Designing a nanobody against Drosophila ATG10

The target is the ubiquitin-like-conjugating enzyme ATG10 from Drosophila: MGDLSWNEFLSQAKQFYEISQELGDAWILQEKDSNPPNTFLKISQKIKNQKDLVNVEYHVVYSVSYQVPMLFLQAHRSDGSLLDLDAVWQLFMPETNSEDLYQILTQMDHPVLFRPFMALHPCRTAEVLKQFGEPSKNQVLTFISLYGPKVQLHLQNAYGLATKYT

The starting nanobody, numbered sequentially along its chain: QVQLVESGGGLVRPGGSLRLSCAASGSISLSVIFGWYRQAPGKQRELVARILTEVLINYADSVKGRFTISRDNAKNAVYLQMNSLKPEDTAVYYCNAGDVDDPTADYWGQGTQVTVSS

Co-folded model of the target and the binder:
């Protein structure tokens, strides 16, 4: 199935985090002191934007309403200022027209932190995961691998090898 | 608007190897997903391997450990390395492309024959 329960998301996010620890990259499993859903995956990286280094913080968070993972992000310039929606669009999707962009990447409330972040819109996520995700047996890994590249988040190839033995 | 042309098929003895290539032309995006399917005479077409990303690769159980799919985005090419070939692998092999952003996108090549025989 393309959708996930909270417990399935949590189990798979933990499995992903274990692989991350084995590979030595910087993913964090962030758990908040609140009622579930309260846990998400987090990673930050620096991306070159012309002459600036932008720090992008990515969160992979469960959506109760869509029953799929969602990708949220915030980005800061080297001077600490926050990128607004137009700047985020220019960073990741400079050749896409503005009407299509609202359907792809827009501001949404973070379902755990309850404040605005930029997010990839989840409208087709369950359909895509149903079609392409079953053989991986980890839909969180599938989600990050398919959707992360749209915002320059790339997993090490070794993640594919690690899921082969789960 | 993707066109796919397969090559590399042929006749090989059991235990041999072949490498199939699929040249993709047209507008190729990062959202395009490639696969290899095969169809033996009198049978349904079946998935052999699919590469969603270099991290997410799917294989049919019958080919795991023997076949390797890979993708070269710079050359717009997809490959299927087939080792330890068996007579059961005899089929026409087709390259397929889908699109994560357009679930109706479904592009096929014309196929290349692989024959594994003594």
């Amino acid at each position: 199935m393309g959708d996930l329960s909270w417990n399935e998301f949590l189990s798979q996010a933990k499995q992903f985090y274990e692989i991350s620890q084995e590979l030595g990259d910087a993913w964090i499993l962030q758990e908040k002191d609140s009622n579930p859903p309260n846990t998400f995956l987090k990673i930050s990286q620096k991306i070159k934007n012309q002459k600036d280094l932008v720090n992008v913080e990515y969160h992979v968070v469960y959506s109760v309403s869509y029953q799929v993972p969602m990708l949220f992000l915030q980005a800061h310039r080297s001077d600490g200022s926050l990128l607004d929606l137009d700047a985020v669009w220019q960073l990741f999707m400079p050749e896409t027209n503005s009407e299509d962009l609202y359907q792809i990447l827009t501001q949404m409330d973070h379902p755990v932190l309850f404040r605005p972040f930029m997010a990839l819109h989840p409208c087709r996520t369950a359909e895509v995961l149903k079609q392409f995700g079953e053989p991986s047996k980890n839909q969180v890994l599938t989600f990050i691998s398919l959707y992360g590249p749209k915002v320059q988040l790339h997993l090490q190839n070794a993640y594919g090898l690690a899921t082969k033995y789960t | 608007q993707v066109q796919l042309v397969e090559s590399g098929g042929g006749l090989v003895r059991p235990g041999g190897s072949l490498r199939l290539s699929c040249a993709a032309s047209g507008s190729i995006s990062l959202s395009v997903i490639f696969g290899w399917y095969r169809q033996a005479p009198g049978k349904q077409r079946e998935l052999v391997a699919r590469i969603l990303t270099e991290v997410l690769i799917n294989y049919a159980d019958s080919v795991k450990g023997r076949f390797t799919i890979s993708r070269d985005n710079a050359k717009n090419a997809v490959y299927l390395q087939m080792n330890s070939l068996k007579p059961e692998d005899t089929a026409v092999y087709y390259c397929n492309a889908g699109d994560v952003d357009d679930p109706t996108a479904d592009y096929w090549g014309q196929g290349t024959q692989v024959t594994v025989s003594s």

Every structure and binding outcome here is predicted by computation, not measured.

True or false: mutating the binder from L to I at position 30 (CDR1), L to F at 52 (CDR2) and V to I at 100 (CDR3) strengthens predicted binding.

Result: true, and this mutant becomes the baseline, our best design so far. I30 reaches the target's P149, F52 trades target F132 for S145 while keeping L146, and I100 lies against target V128, F132 and L146. Fuller hydrophobic coverage probably helps, but no single mutation can claim the credit.

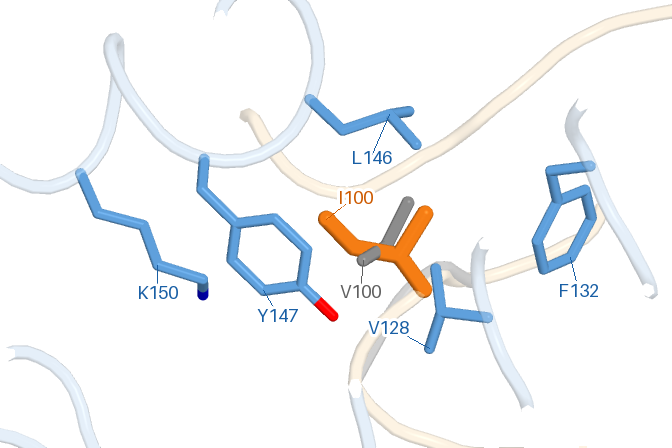
V to I at binder position 100 near target V128, F132 and L146, with the old side chain gray, the new one orange and target residues blue. Only one of the repeated predictions is pictured each time, with dashes for its possible hydrogen bonds; a bond that most other predictions lack is treated as absent in the text.

Does L to N at position 56 (CDR2), with I to Q at 100, leave predicted binding better or worse than the baseline?

Result: far worse, so the baseline stays. Binder L56 had covered target T142, S145 and L146, and I100 the neighbouring hydrophobic patch. The mutant cannot be placed reliably, perhaps because amides are costly to bury on such greasy surfaces.

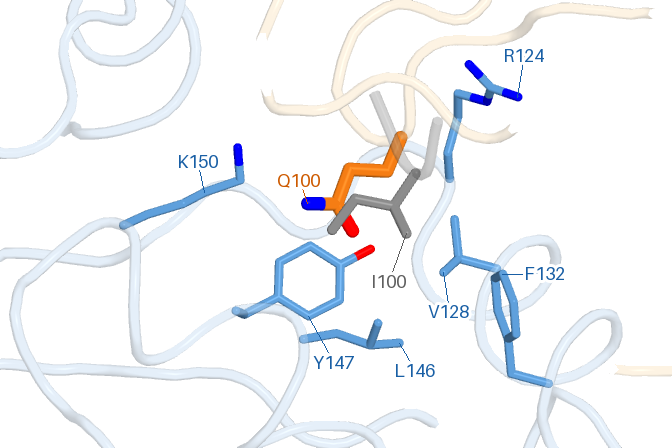
I to Q at binder position 100, with target V128, F132 and L146.

What affinity change is expected from F to L at position 52 plus D to N at 99 (CDR3)?

Result: none to speak of, and neither is kept. Leucine holds target L146 and regains F132, suggesting that an aromatic ring is optional here. Binder D99 only grazed target F132, and N99 finds no lasting partner.

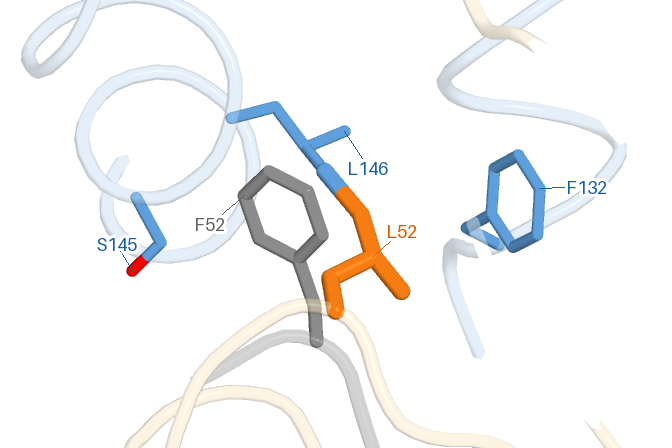
F to L at binder position 52, beside target F132, S145 and L146.

What are T to N at position 53 (CDR2) and D to F at 101 (CDR3) likely to do to binding?

Result: enhance it, by prediction, and both enter the baseline. Binder D101 had a salt bridge with target K150. As the pose shifts, F101 nestles among target I104, L120, Y147 and K150. Position 53 has no steady contact either way, so the likelier explanation is that burying a ring outweighs the lost charge pair.

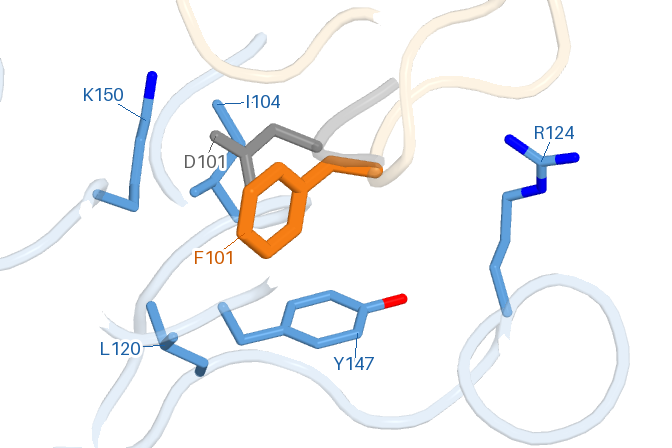
D to F at binder position 101 among target I104, L120, Y147 and K150, with the old binder laid onto the new pose.

A basic question: what do R to Y at position 50 and I to Y at 57 (both CDR2), with I to Y at 100, do to affinity?

Result: they reduce it in the model and are dropped. Y50 keeps target F132 but loses arginine's hydrogen bond to Q131, Y57 meets target K164, and Y100 exchanges target Y147 for L146. The pose moves and binder F101 leaves target L120, so the added bulk may unseat the nanobody.

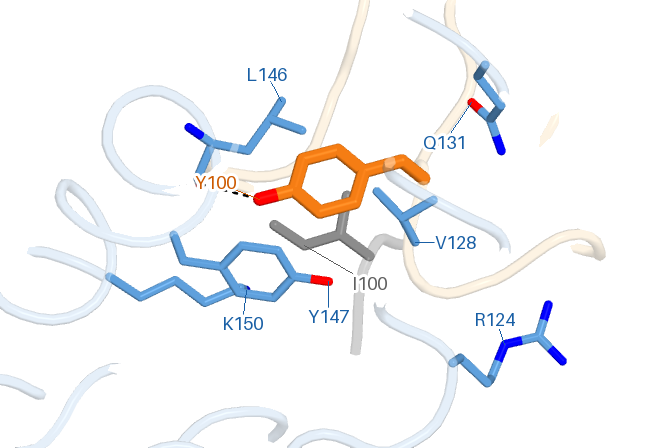
I to Y at binder position 100, near target V128, L146 and Y147.

What verdict would you give I to S at position 30 with I to Y at 33, both in CDR1?

Result: unfavourable; predicted binding goes down and the baseline stands. The small, polar S30 lets go of target P149. Y33 stays on target F132 and adds a hydrogen bond to Q131, which apparently does not compensate.

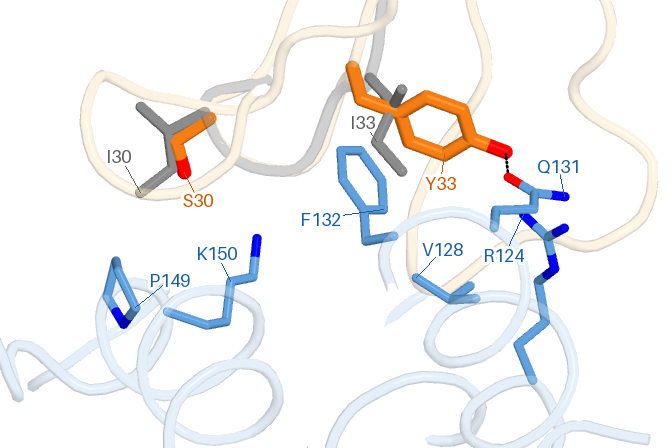
I to S at binder position 30 and I to Y at 33, with target Q131, F132 and P149.

True or false: S to A at position 31 (CDR1) with I to A at 51 (CDR2) improves predicted binding.

Result: false; it is far weaker, and both are discarded. Binder S31 and I51 only brushed target K150 and F132 respectively, yet the mutant has no dependable docking position. Contacts do not explain this, though I51 may support its loop from within.

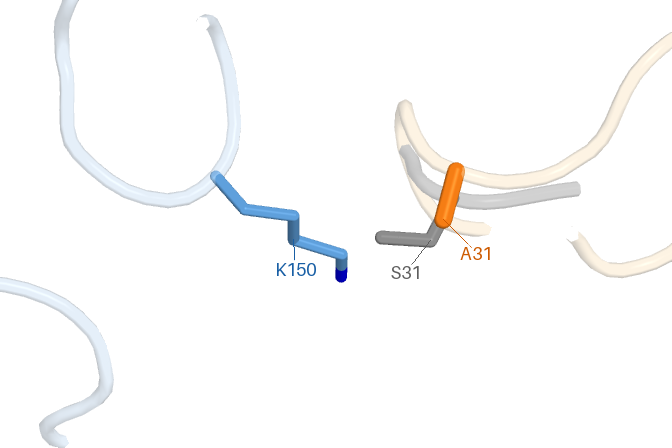
S to A at binder position 31, beside target K150.

Tell me whether L to A at position 56, alone, makes for a better or worse binder.

Result: worse, as modelled, so leucine stays. Alanine still touches target F132 and L146 but no longer reaches T142 or S145. The shorter side chain presumably leaves this surface underfilled.

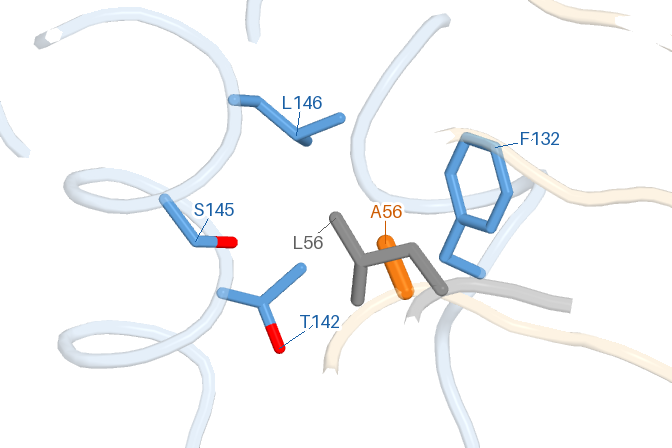
L to A at binder position 56, facing target F132, T142, S145 and L146.

What is the expected affinity change for E to Q at position 54 (CDR2)?

Result: essentially none, and the baseline is retained. Neither side chain holds the target steadily in this pose, so the negative charge seems to matter little.

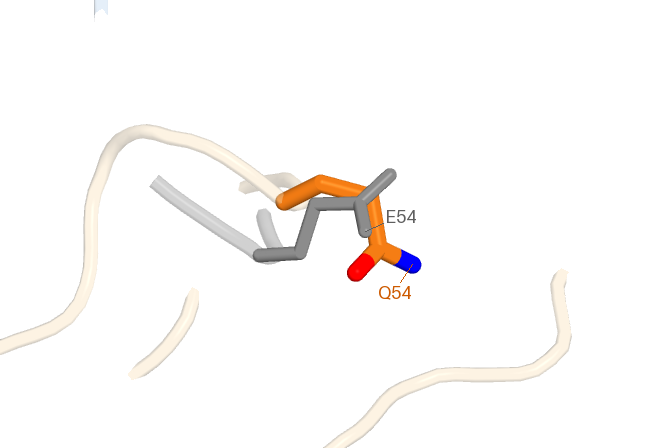
E to Q at binder position 54, with no target residue near enough to draw.

How is binding likely to respond to S to K at position 29 (CDR1), F to M at 52 and P to K at 103 (CDR3)?

Result: a steep predicted fall, so none is adopted. K29 merely skims target N97, and M52 keeps target L146 but loses F132. Binder P103 had rested against target R124, where lysine now sets one positive charge beside another. Repulsion plausibly contributes, though it is not tested separately.

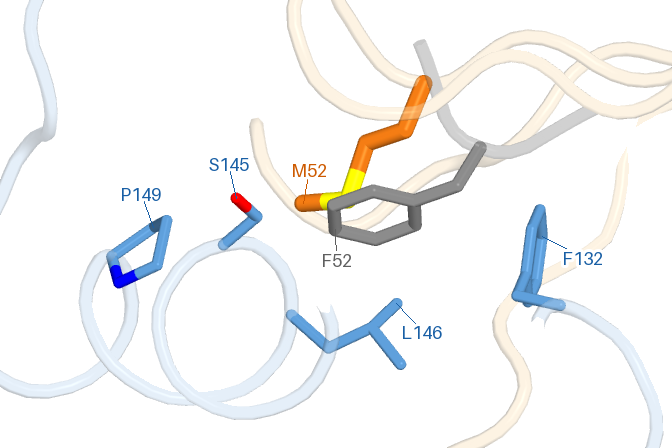
F to M at binder position 52, near target F132 and L146.

What does V to I at position 55 (CDR2) do to affinity?

Result: it raises predicted affinity and joins the baseline. Valine touched target G160, and isoleucine also reaches N157, as does the binder's neighbouring E54. The extra methyl group probably fills spare room at this edge of the site.

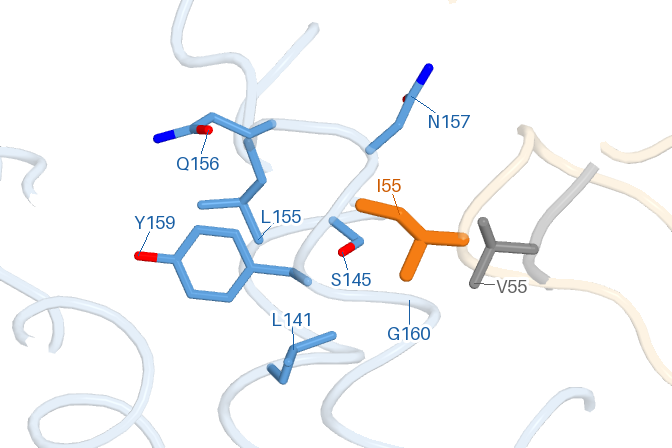
V to I at binder position 55, beside target N157 and G160.

What is your verdict on S to G at position 31 with F to P at 52?

Result: neutral; computed binding is flat and the baseline holds. G31 gives up a faint touch on target K150, and P52 retains target F132 without L146. Binder N53 gains hydrogen bonds to target S145 while binder R50 loses Q131, so the changes may cancel.

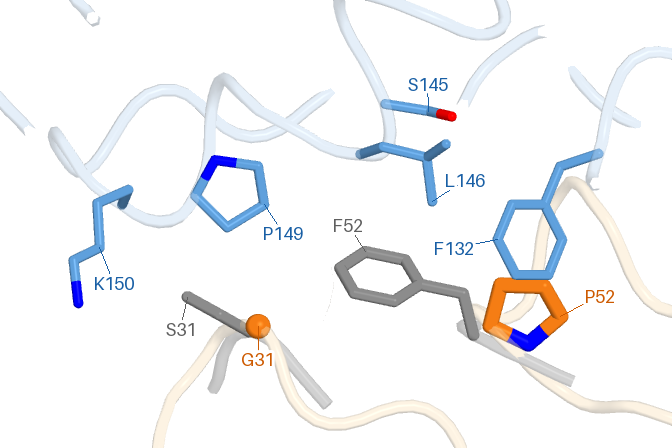
F to P at binder position 52 and S to G at 31, with target F132, L146 and K150.

True or false: N to G at position 58 (CDR2) with F to D at 101 tightens predicted binding.

Result: false; it weakens sharply, and we keep the baseline. Glycine abandons target F132. D101 restores the salt bridge to target K150 but vacates I104, L120 and Y147. This fits a hydrophobic preference at 101, although G58 may share the blame.

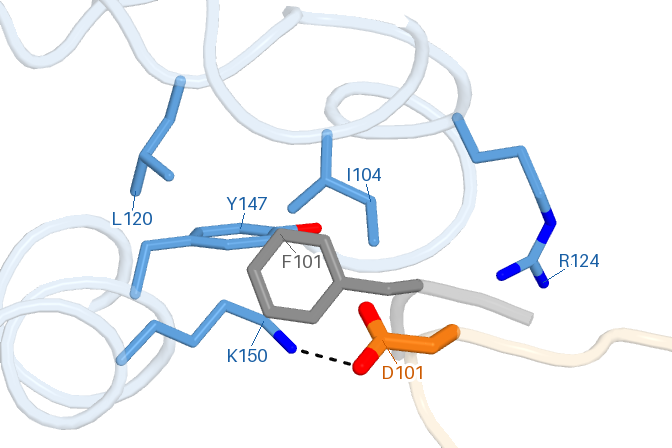
F to D at binder position 101, among target I104, L120, Y147 and K150.

Is the binder better or worse with E to R at position 54, L to I at 56 and F to Y at 101?

Result: worse by prediction, and all are set aside. R54 loses glutamate's hydrogen bond to target N157, and I56 loses target F132. Y101 hydrogen-bonds to the backbone of target L146 but leaves I104 and L120, perhaps because its hydroxyl draws the ring away from them.

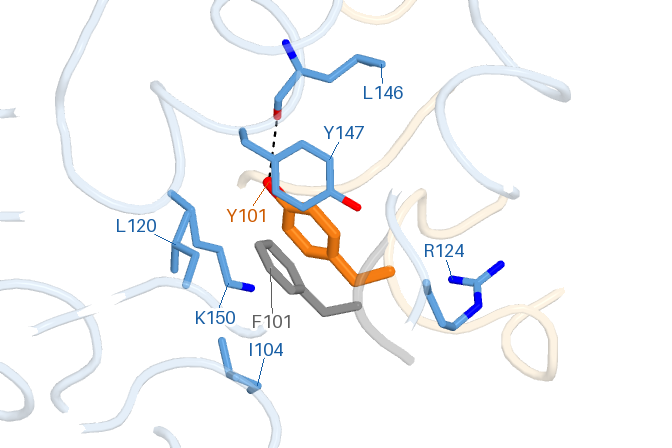
F to Y at binder position 101, with target I104, L120, L146 and Y147.

What affinity change would you expect from L to A at position 56 together with N to L at 58?

Result: a predicted increase, and both are kept. A56 again gives up target T142 and S145, but binder N53 and I55 now engage S145. L58 lies against target F132 and extends to E134. Since A56 alone hurt an earlier baseline, the gain probably depends on L58 or on the repacked loop as a whole.

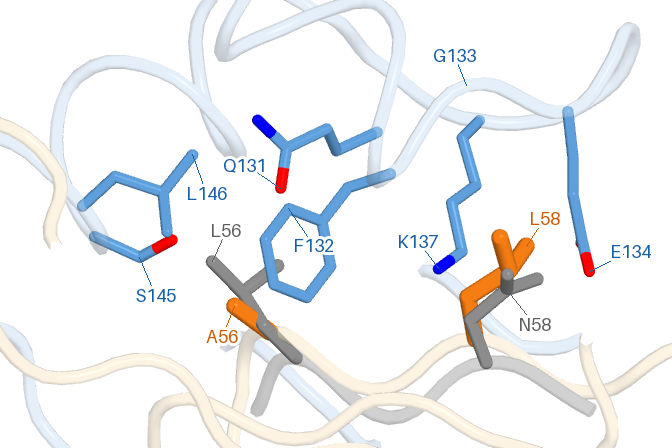
L to A at binder position 56 and N to L at 58, near target F132, E134 and L146.

That mutant is the best overall, predicted with a confident interface to bind far better than the start: QVQLVESGGGLVRPGGSLRLSCAASGSISISVIFGWYRQAPGKQRELVARIFNEIAILYADSVKGRFTISRDNAKNAVYLQMNSLKPEDTAVYYCNAGDIFDPTADYWGQGTQVTVSS

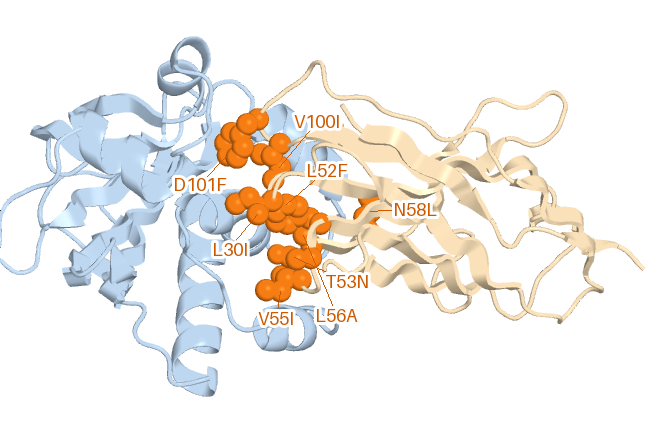
The final complex, with the target pale blue, the binder pale orange and side chains that differ from the start as orange spheres.

So what does this target want? The predictions favor hydrophobic coverage of its F132 and L146, supplied by binder I33, F52, A56, L58 and I100. Position 52 seems tolerant, accepting leucine or proline in the combinations tried, while alanine at 56 succeeds only in the design carrying L58. They also favor phenylalanine at binder 101 against target I104, L120, Y147 and K150, isoleucine at 55 beside target N157 and G160, and isoleucine at 30 on target P149. Around the rim, binder R50 and N53 hydrogen-bond to the backbone of target Q131 and S145, and the framework's K64 pairs with target E134.

The cautions come from combined mutations and are less certain: avoid amides at binder 56 and 100, tyrosine at 50, 100 or 101, aspartate at 101, a positive charge at 103 next to target R124, and trimming binder I51.